A minibinder against dynein light chain from Sesamum

The starting design is a 73-residue minibinder that lays its first strand alongside a strand of the target, dynein light chain from Sesamum, extending the target's sheet. All structures here are computed, and every change in binding is a model's judgement of a predicted interface, not a measurement.

Target sequence: MSDYASITSAAQSRGKQVDVKLVEMKRDMMDDAINIAVDALSMFSVHQDVAEYMKKMFDKKHGAPWHCIVGHYFGSYVSHEKDSFIYFHVDNTAVLLYKSGVIVRG

Starting binder sequence: MPRKLSEEELKEVVREYARENPEKFEGVRPLNISRSSEGNLRFLFVPKGEPYPGPSDNPAVVVYADGTVELLR

The binder's Ile33, Arg35 and Ser37 make backbone hydrogen bonds with the target's Val78 and His80. Beside them, binder Arg42 and Leu44 cover target Leu22, while binder Glu38, Arg42 and Arg73 form salt bridges with target Lys82, Glu24 and Asp19, respectively. Each design mutates the best binder so far, which I call the parent.

Introduced together, Tyr52 to Glu and Pro55 to Gly compromise the predicted affinity. Both sit in a binder loop, where Tyr52 rests against target Tyr73 and Pro55 only grazes target Asp19 and Lys21. The mutant cannot be placed reliably on the target. Glycine may loosen the loop, but the two mutations cannot be separated here.

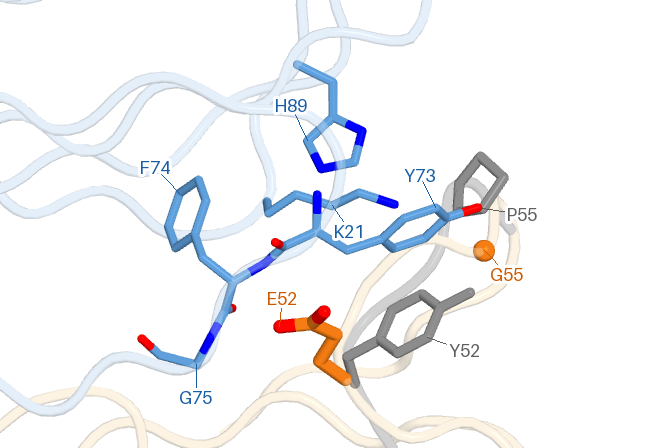
Tyr52 to Glu and Pro55 to Gly near target Lys21, Tyr73 and Phe74, with old side chains gray, new ones orange and target residues blue. Dashes in these pictures mark polar contacts in a single prediction; only those that persist from model to model count as bonds in the text.

Against the target, the form with Ser34 to Phe and Arg42 to Val is predicted to perform worse than the parent. Ser34, on the binder's first strand, hydrogen-bonds to target His80 and touches Phe85; Arg42, on the second, lies over target Leu22 and pairs with Glu24. No dependable pose emerges. Neither replacement can keep those polar interactions, and phenylalanine may also crowd the site.

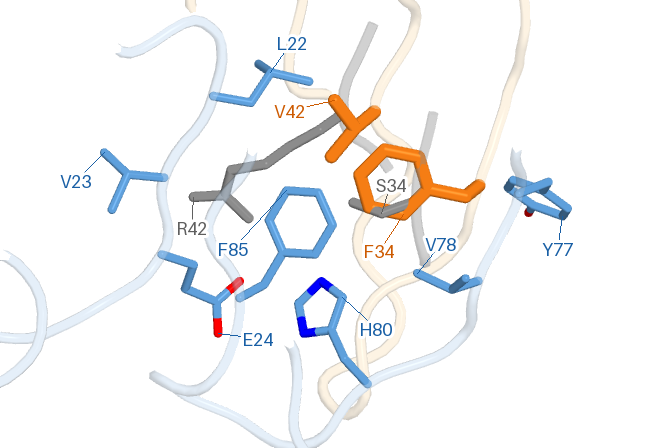
Ser34 to Phe and Arg42 to Val, laid onto the parent's pose, near target Leu22, Glu24, His80 and Phe85.

Once Arg42 to Glu and Ser56 to Thr are made, the binder is expected to grip more loosely, and its placement is uncertain. Ser56, in a loop, bonds to target Lys21 through its backbone, which threonine could also do. Charge reversal at 42 is the likelier culprit, since it sets an acid against target Glu24.

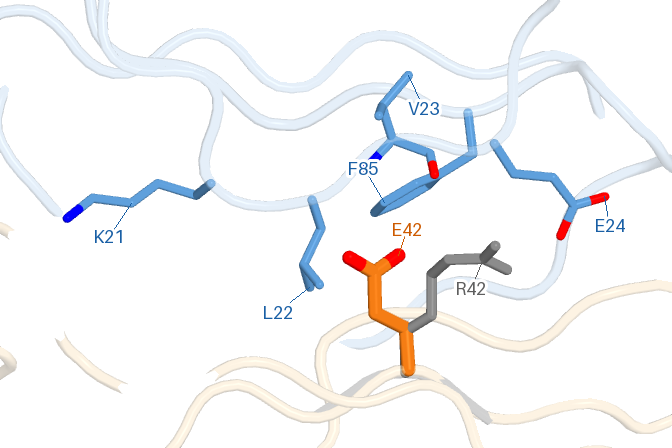
Arg42 to Glu, laid onto the parent's pose, near target Leu22 and Glu24.

Arg42 to Tyr with Tyr52 to Leu leaves the predicted affinity about where it was. Tyr42 still covers target Leu22 and Glu24, trades the salt bridge for a hydrogen bond to Glu24, and reaches His80. Leu52 lies against target Tyr73 and Phe74. Position 42 seems to need reach and a hydrogen-bond donor more than a positive charge. The parent stays.

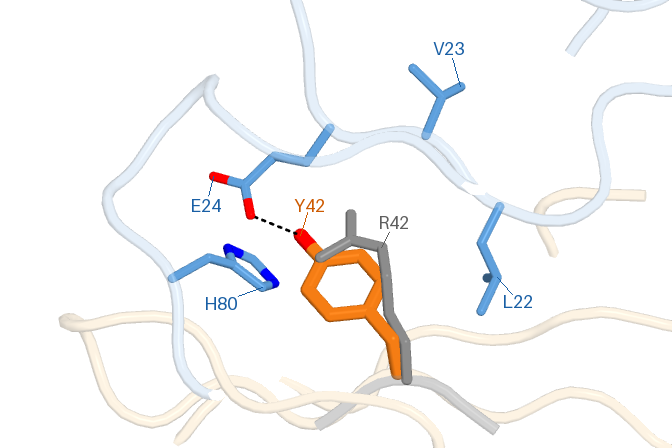
Arg42 to Tyr beside target Leu22, Glu24 and His80.

The Ala60 to Leu form performs worse than the parent in the model. Ala60, on the binder's third strand, just brushes target Lys21 and Leu22, and the mutant has no trustworthy pose. There is probably too little room for leucine.

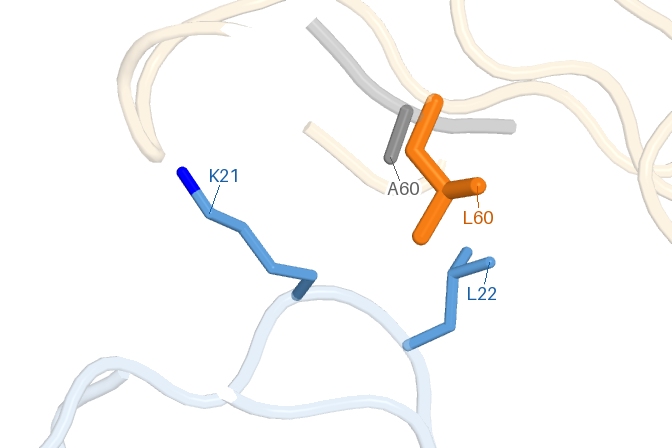
Ala60 to Leu beside target Lys21 and Leu22.

With Arg73 to Asn, the binder is predicted to hold about as tightly as the parent. This terminal arginine pairs with target Asp19 and bonds to the backbone of Val20, but also sits near the positive Lys21. Asparagine makes no lasting contact, so the lost attraction and the relieved repulsion may roughly cancel. Arg73 is retained.

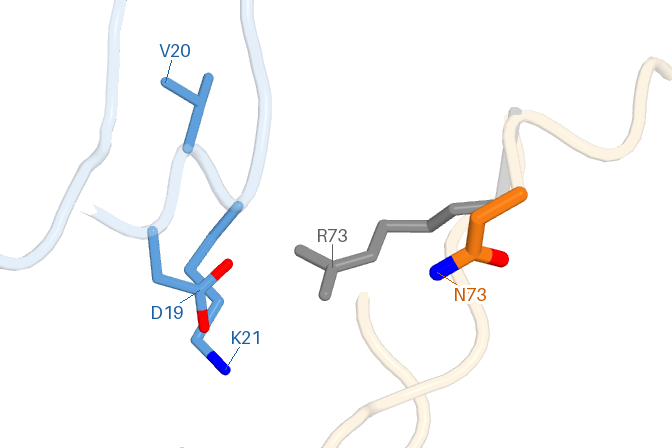
Arg73 to Asn near target Asp19, Val20 and Lys21.

Together, Lys11 to Trp and Pro51 to Glu improve the predicted affinity, giving a new parent. Neither position, in the binder's first helix and a loop respectively, steadily touches the target before or after. Binder Tyr52 gains contact with target Phe74, hinting that the loop settles differently, but the contacts do not really explain the gain.

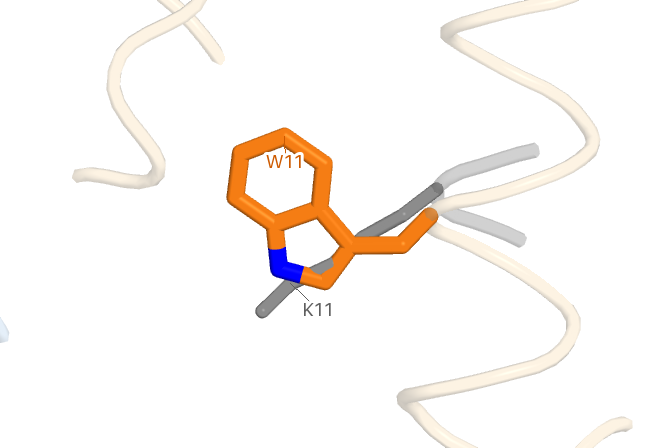
Lys11 to Trp, with no target residue close enough to be drawn.

The form carrying Glu7 to Leu and Ser37 to Gly is predicted to perform far worse than this parent, and finds no convincing pose. Leucine cannot make the hydrogen bond from helical Glu7 to target Tyr77. Ser37, just past the first strand, bonds to the backbones of target His80 and Lys82, and glycine may let that end of the pairing fray. Either could be responsible.

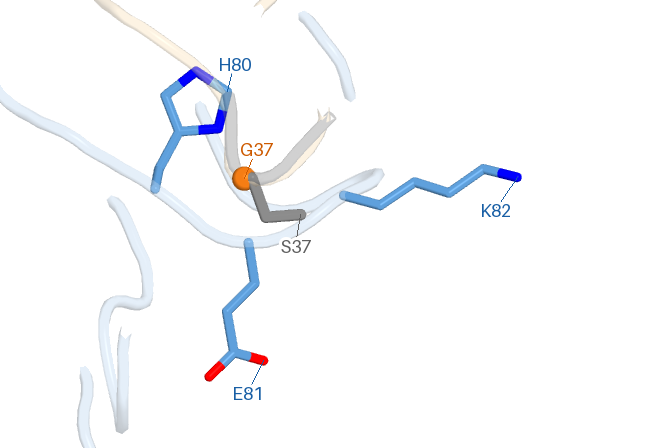
Ser37 to Gly, laid onto the parent's pose, near target His80, Glu81 and Lys82.

Once Pro53 to Met is made, the modelled grip is far looser. The proline ring sits against target Tyr87, and the mutant cannot be placed with confidence. In this parent, the loop may rely on proline's rigidity or have no good place for a longer side chain.

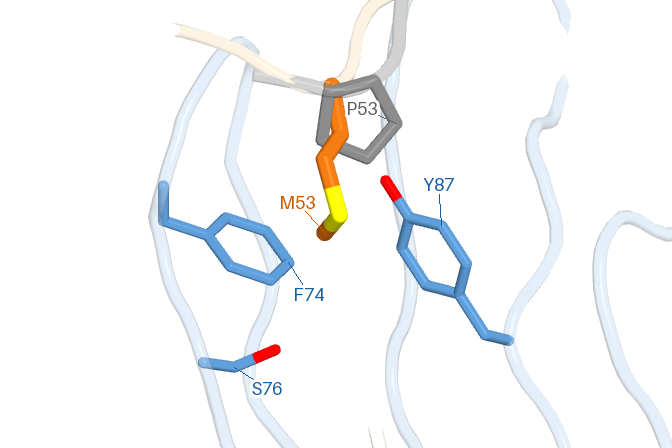
Pro53 to Met near target Phe74, Ser76 and Tyr87.

Introduced alone, Tyr52 to Glu improves the predicted affinity and is carried forward. Tyr52 lay across target Tyr73, Phe74 and Gly75; glutamate stays against Tyr73 and Phe74, and binder Pro55 now meets Tyr73 too. An aromatic ring is evidently dispensable here. This casts suspicion on Pro55 to Gly in the first design, although the parent has also changed since then.

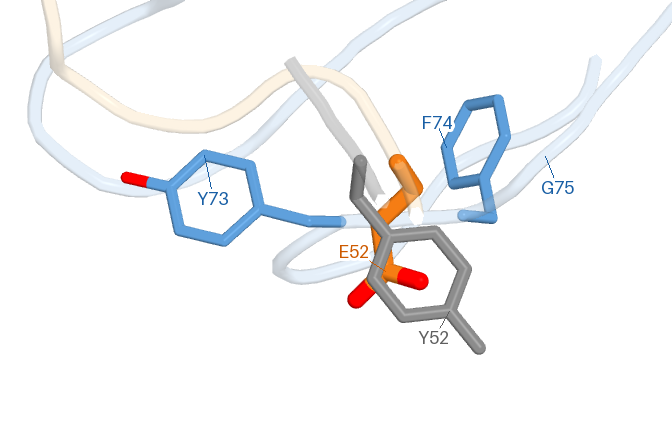
Tyr52 to Glu beside target Tyr73, Phe74 and Gly75.

On this new parent, the Pro53 to Met form is computed to perform far worse. Again a proline resting on target Tyr87 is removed, and no reliable pose remains. Glutamate next door does not make the loop accept methionine.

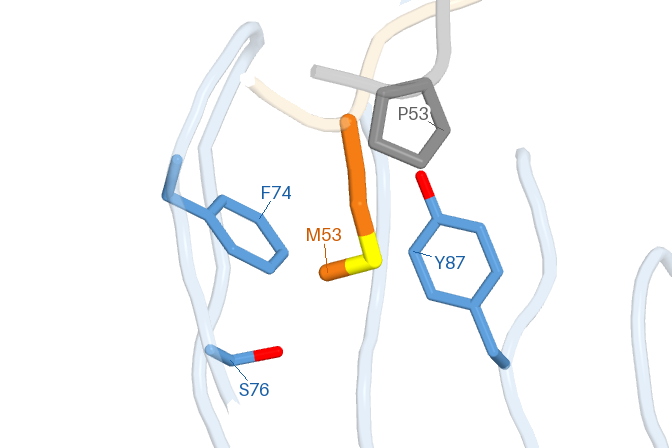
Pro53 to Met in the Glu52 parent, near target Phe74, Ser76 and Tyr87.

With Glu26 to Lys and Asn32 to Thr, the binder is expected to grip more tightly, and both are kept. Position 26, in a loop, has no steady target contact either way. On the first strand, Asn32 touched and hydrogen-bonded to target Tyr77, whereas Thr32 nestles against Leu22 and Tyr87; binder Arg35 also leaves Tyr77. Threonine favors strands and offers a methyl group to this nonpolar patch, a plausible benefit, though it is not tested alone.

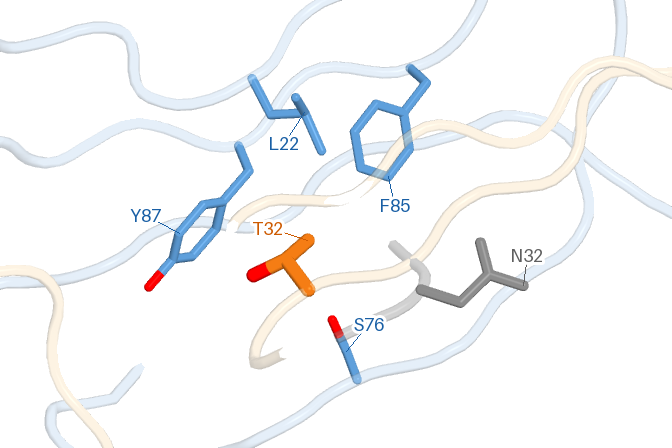
Asn32 to Thr, with the old binder laid onto the new pose, near target Leu22, Phe85 and Tyr87.

Arg35 to His improves the predicted affinity and joins the parent. Histidine keeps the backbone bonds to target Val78 and His80 while giving up arginine's contact with Ser79. Nearby, binder Ser34 settles against target His80, Ser36 bonds to Glu24, and Arg42 bonds to the backbone of Val23. The shorter side chain may let the strand seat better.

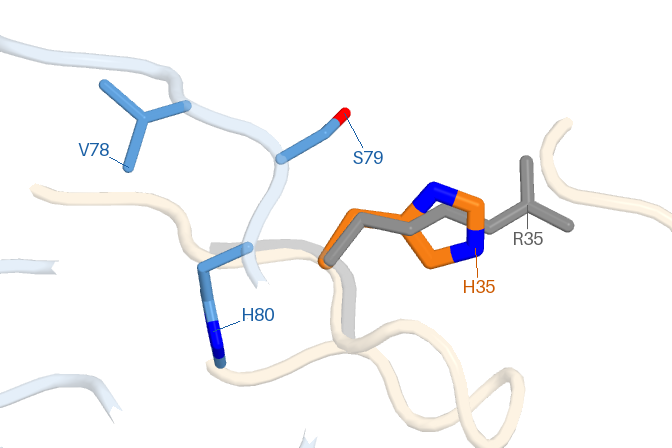
Arg35 to His beside target Val78, Ser79 and His80.

The form with Ser34 to Ala and Glu50 to Ser performs far worse in the prediction, with no secure pose. Glu50, in a loop, has no steady target contact, while Ser34 fits against target His80 and Phe85 and hydrogen-bonds to the histidine. Alanine should not crowd anything, so I suspect the missing hydroxyl, which phenylalanine also lacked.

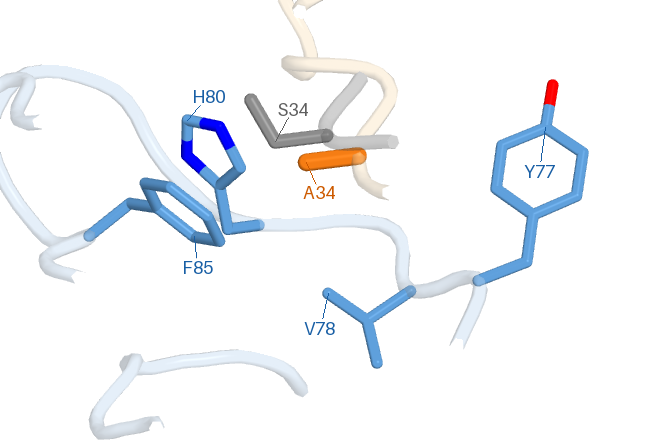
Ser34 to Ala near target Val78, His80 and Phe85.

Once Ser37 to Gly and Glu52 to Val are made, the predicted grip is far looser. Gly37 keeps the backbone bond to target His80 but loses serine's contact with Glu81 and its bond to the Lys82 backbone. Val52 touches target Phe74 as well as Tyr73, the only partner left to Glu52 in this parent. Elsewhere, binder Thr32 and Ile33 gain contacts, but Trp11, which by now lies against and bonds to target Tyr77, lets go, and Leu31 leaves target Gly75. Both designs with Gly37 fare badly, which points to the serine without isolating it.

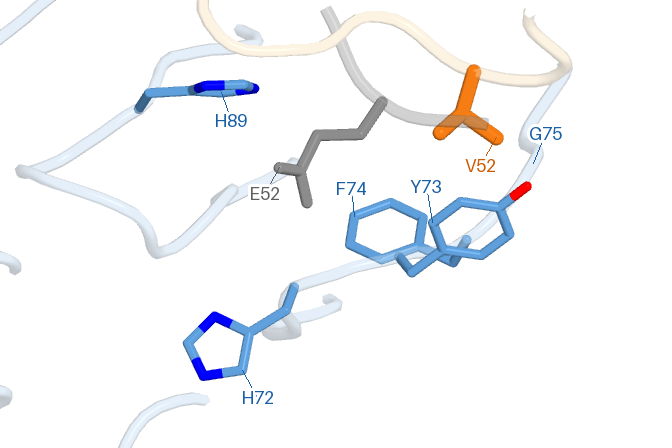
Glu52 to Val near target Tyr73, Phe74 and Gly75.

Introduced together, Pro53 to Met and Ala65 to Pro improve the predicted affinity, and both are kept. Pro53 now touches target Lys21, Tyr87 and His89; methionine retains only His89. Loop position 65 has no steady target contact before or after. The interface shifts: binder Arg29 bonds to target Tyr73 and Leu31 lies against Tyr73 and Phe74, while Glu51 and Glu52 leave Tyr73 and Ser34 fits less closely against His80. Methionine was very costly in earlier parents, so its effect appears to depend on context, whether that is Pro65 or the intervening mutations at 26, 32 and 35.

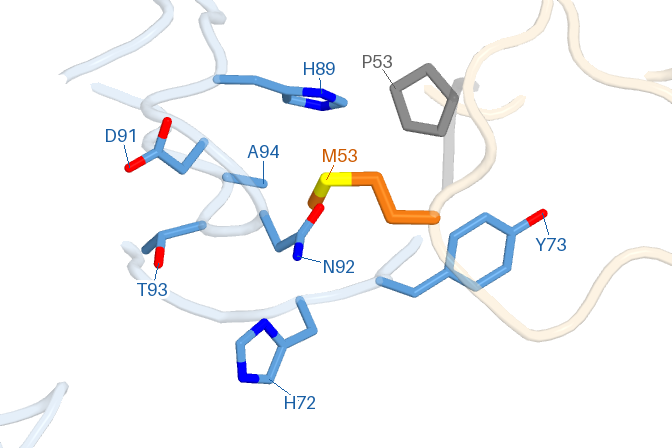
Pro53 to Met, with the old binder laid onto the new pose, near target Tyr73, His89 and Asp91.

This design is the best overall, with a confidently modelled interface and predicted binding far better than the start. It carries Lys11 to Trp, Glu26 to Lys, Asn32 to Thr, Arg35 to His, Pro51 to Glu, Tyr52 to Glu, Pro53 to Met and Ala65 to Pro.

Final binder sequence: MPRKLSEEELWEVVREYARENPEKFKGVRPLTISHSSEGNLRFLFVPKGEEEMGPSDNPAVVVYPDGTVELLR

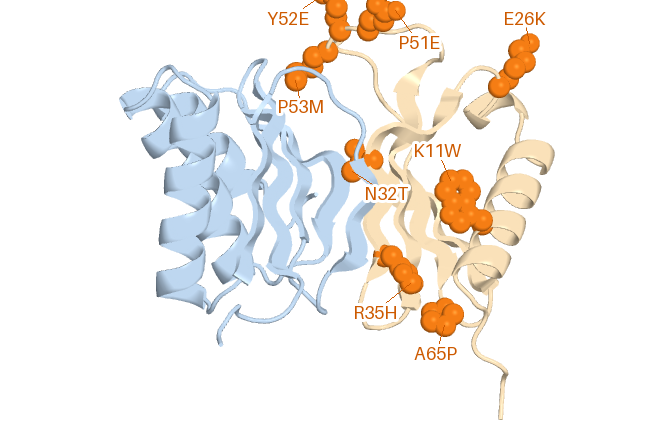
The final complex, with the target pale blue, the binder pale orange and side chains that differ from the start as orange spheres.

For this target, the predictions favor a binder strand, here Leu31 to Ser37, paired with the backbones of target Ser76, Val78 and His80. Along it they favor histidine over arginine at 35 and, on evidence from paired mutations, threonine at 32 and small hydroxyl-bearing side chains at 34 and 37. Binder position 42 seems to want a long donor, arginine or tyrosine, that covers target Leu22 and reaches Glu24. In the final model, binder Leu44 adds nonpolar cover over target Leu22 and Tyr87, Leu31 meets Tyr73 and Phe74, Glu7 and Trp11 engage Tyr77, and Glu38 pairs with Lys82.

The predictions argue against bulk at binder position 60 and, less directly, against an acid or a short hydrophobe at 42, glycine at 37 or 55, and loss of the hydroxyl at 34. The salt bridge from binder Arg73 looks optional. The loop around 52 and 53 needs no aromatic side chain, but a mutation there is best judged afresh in each new parent.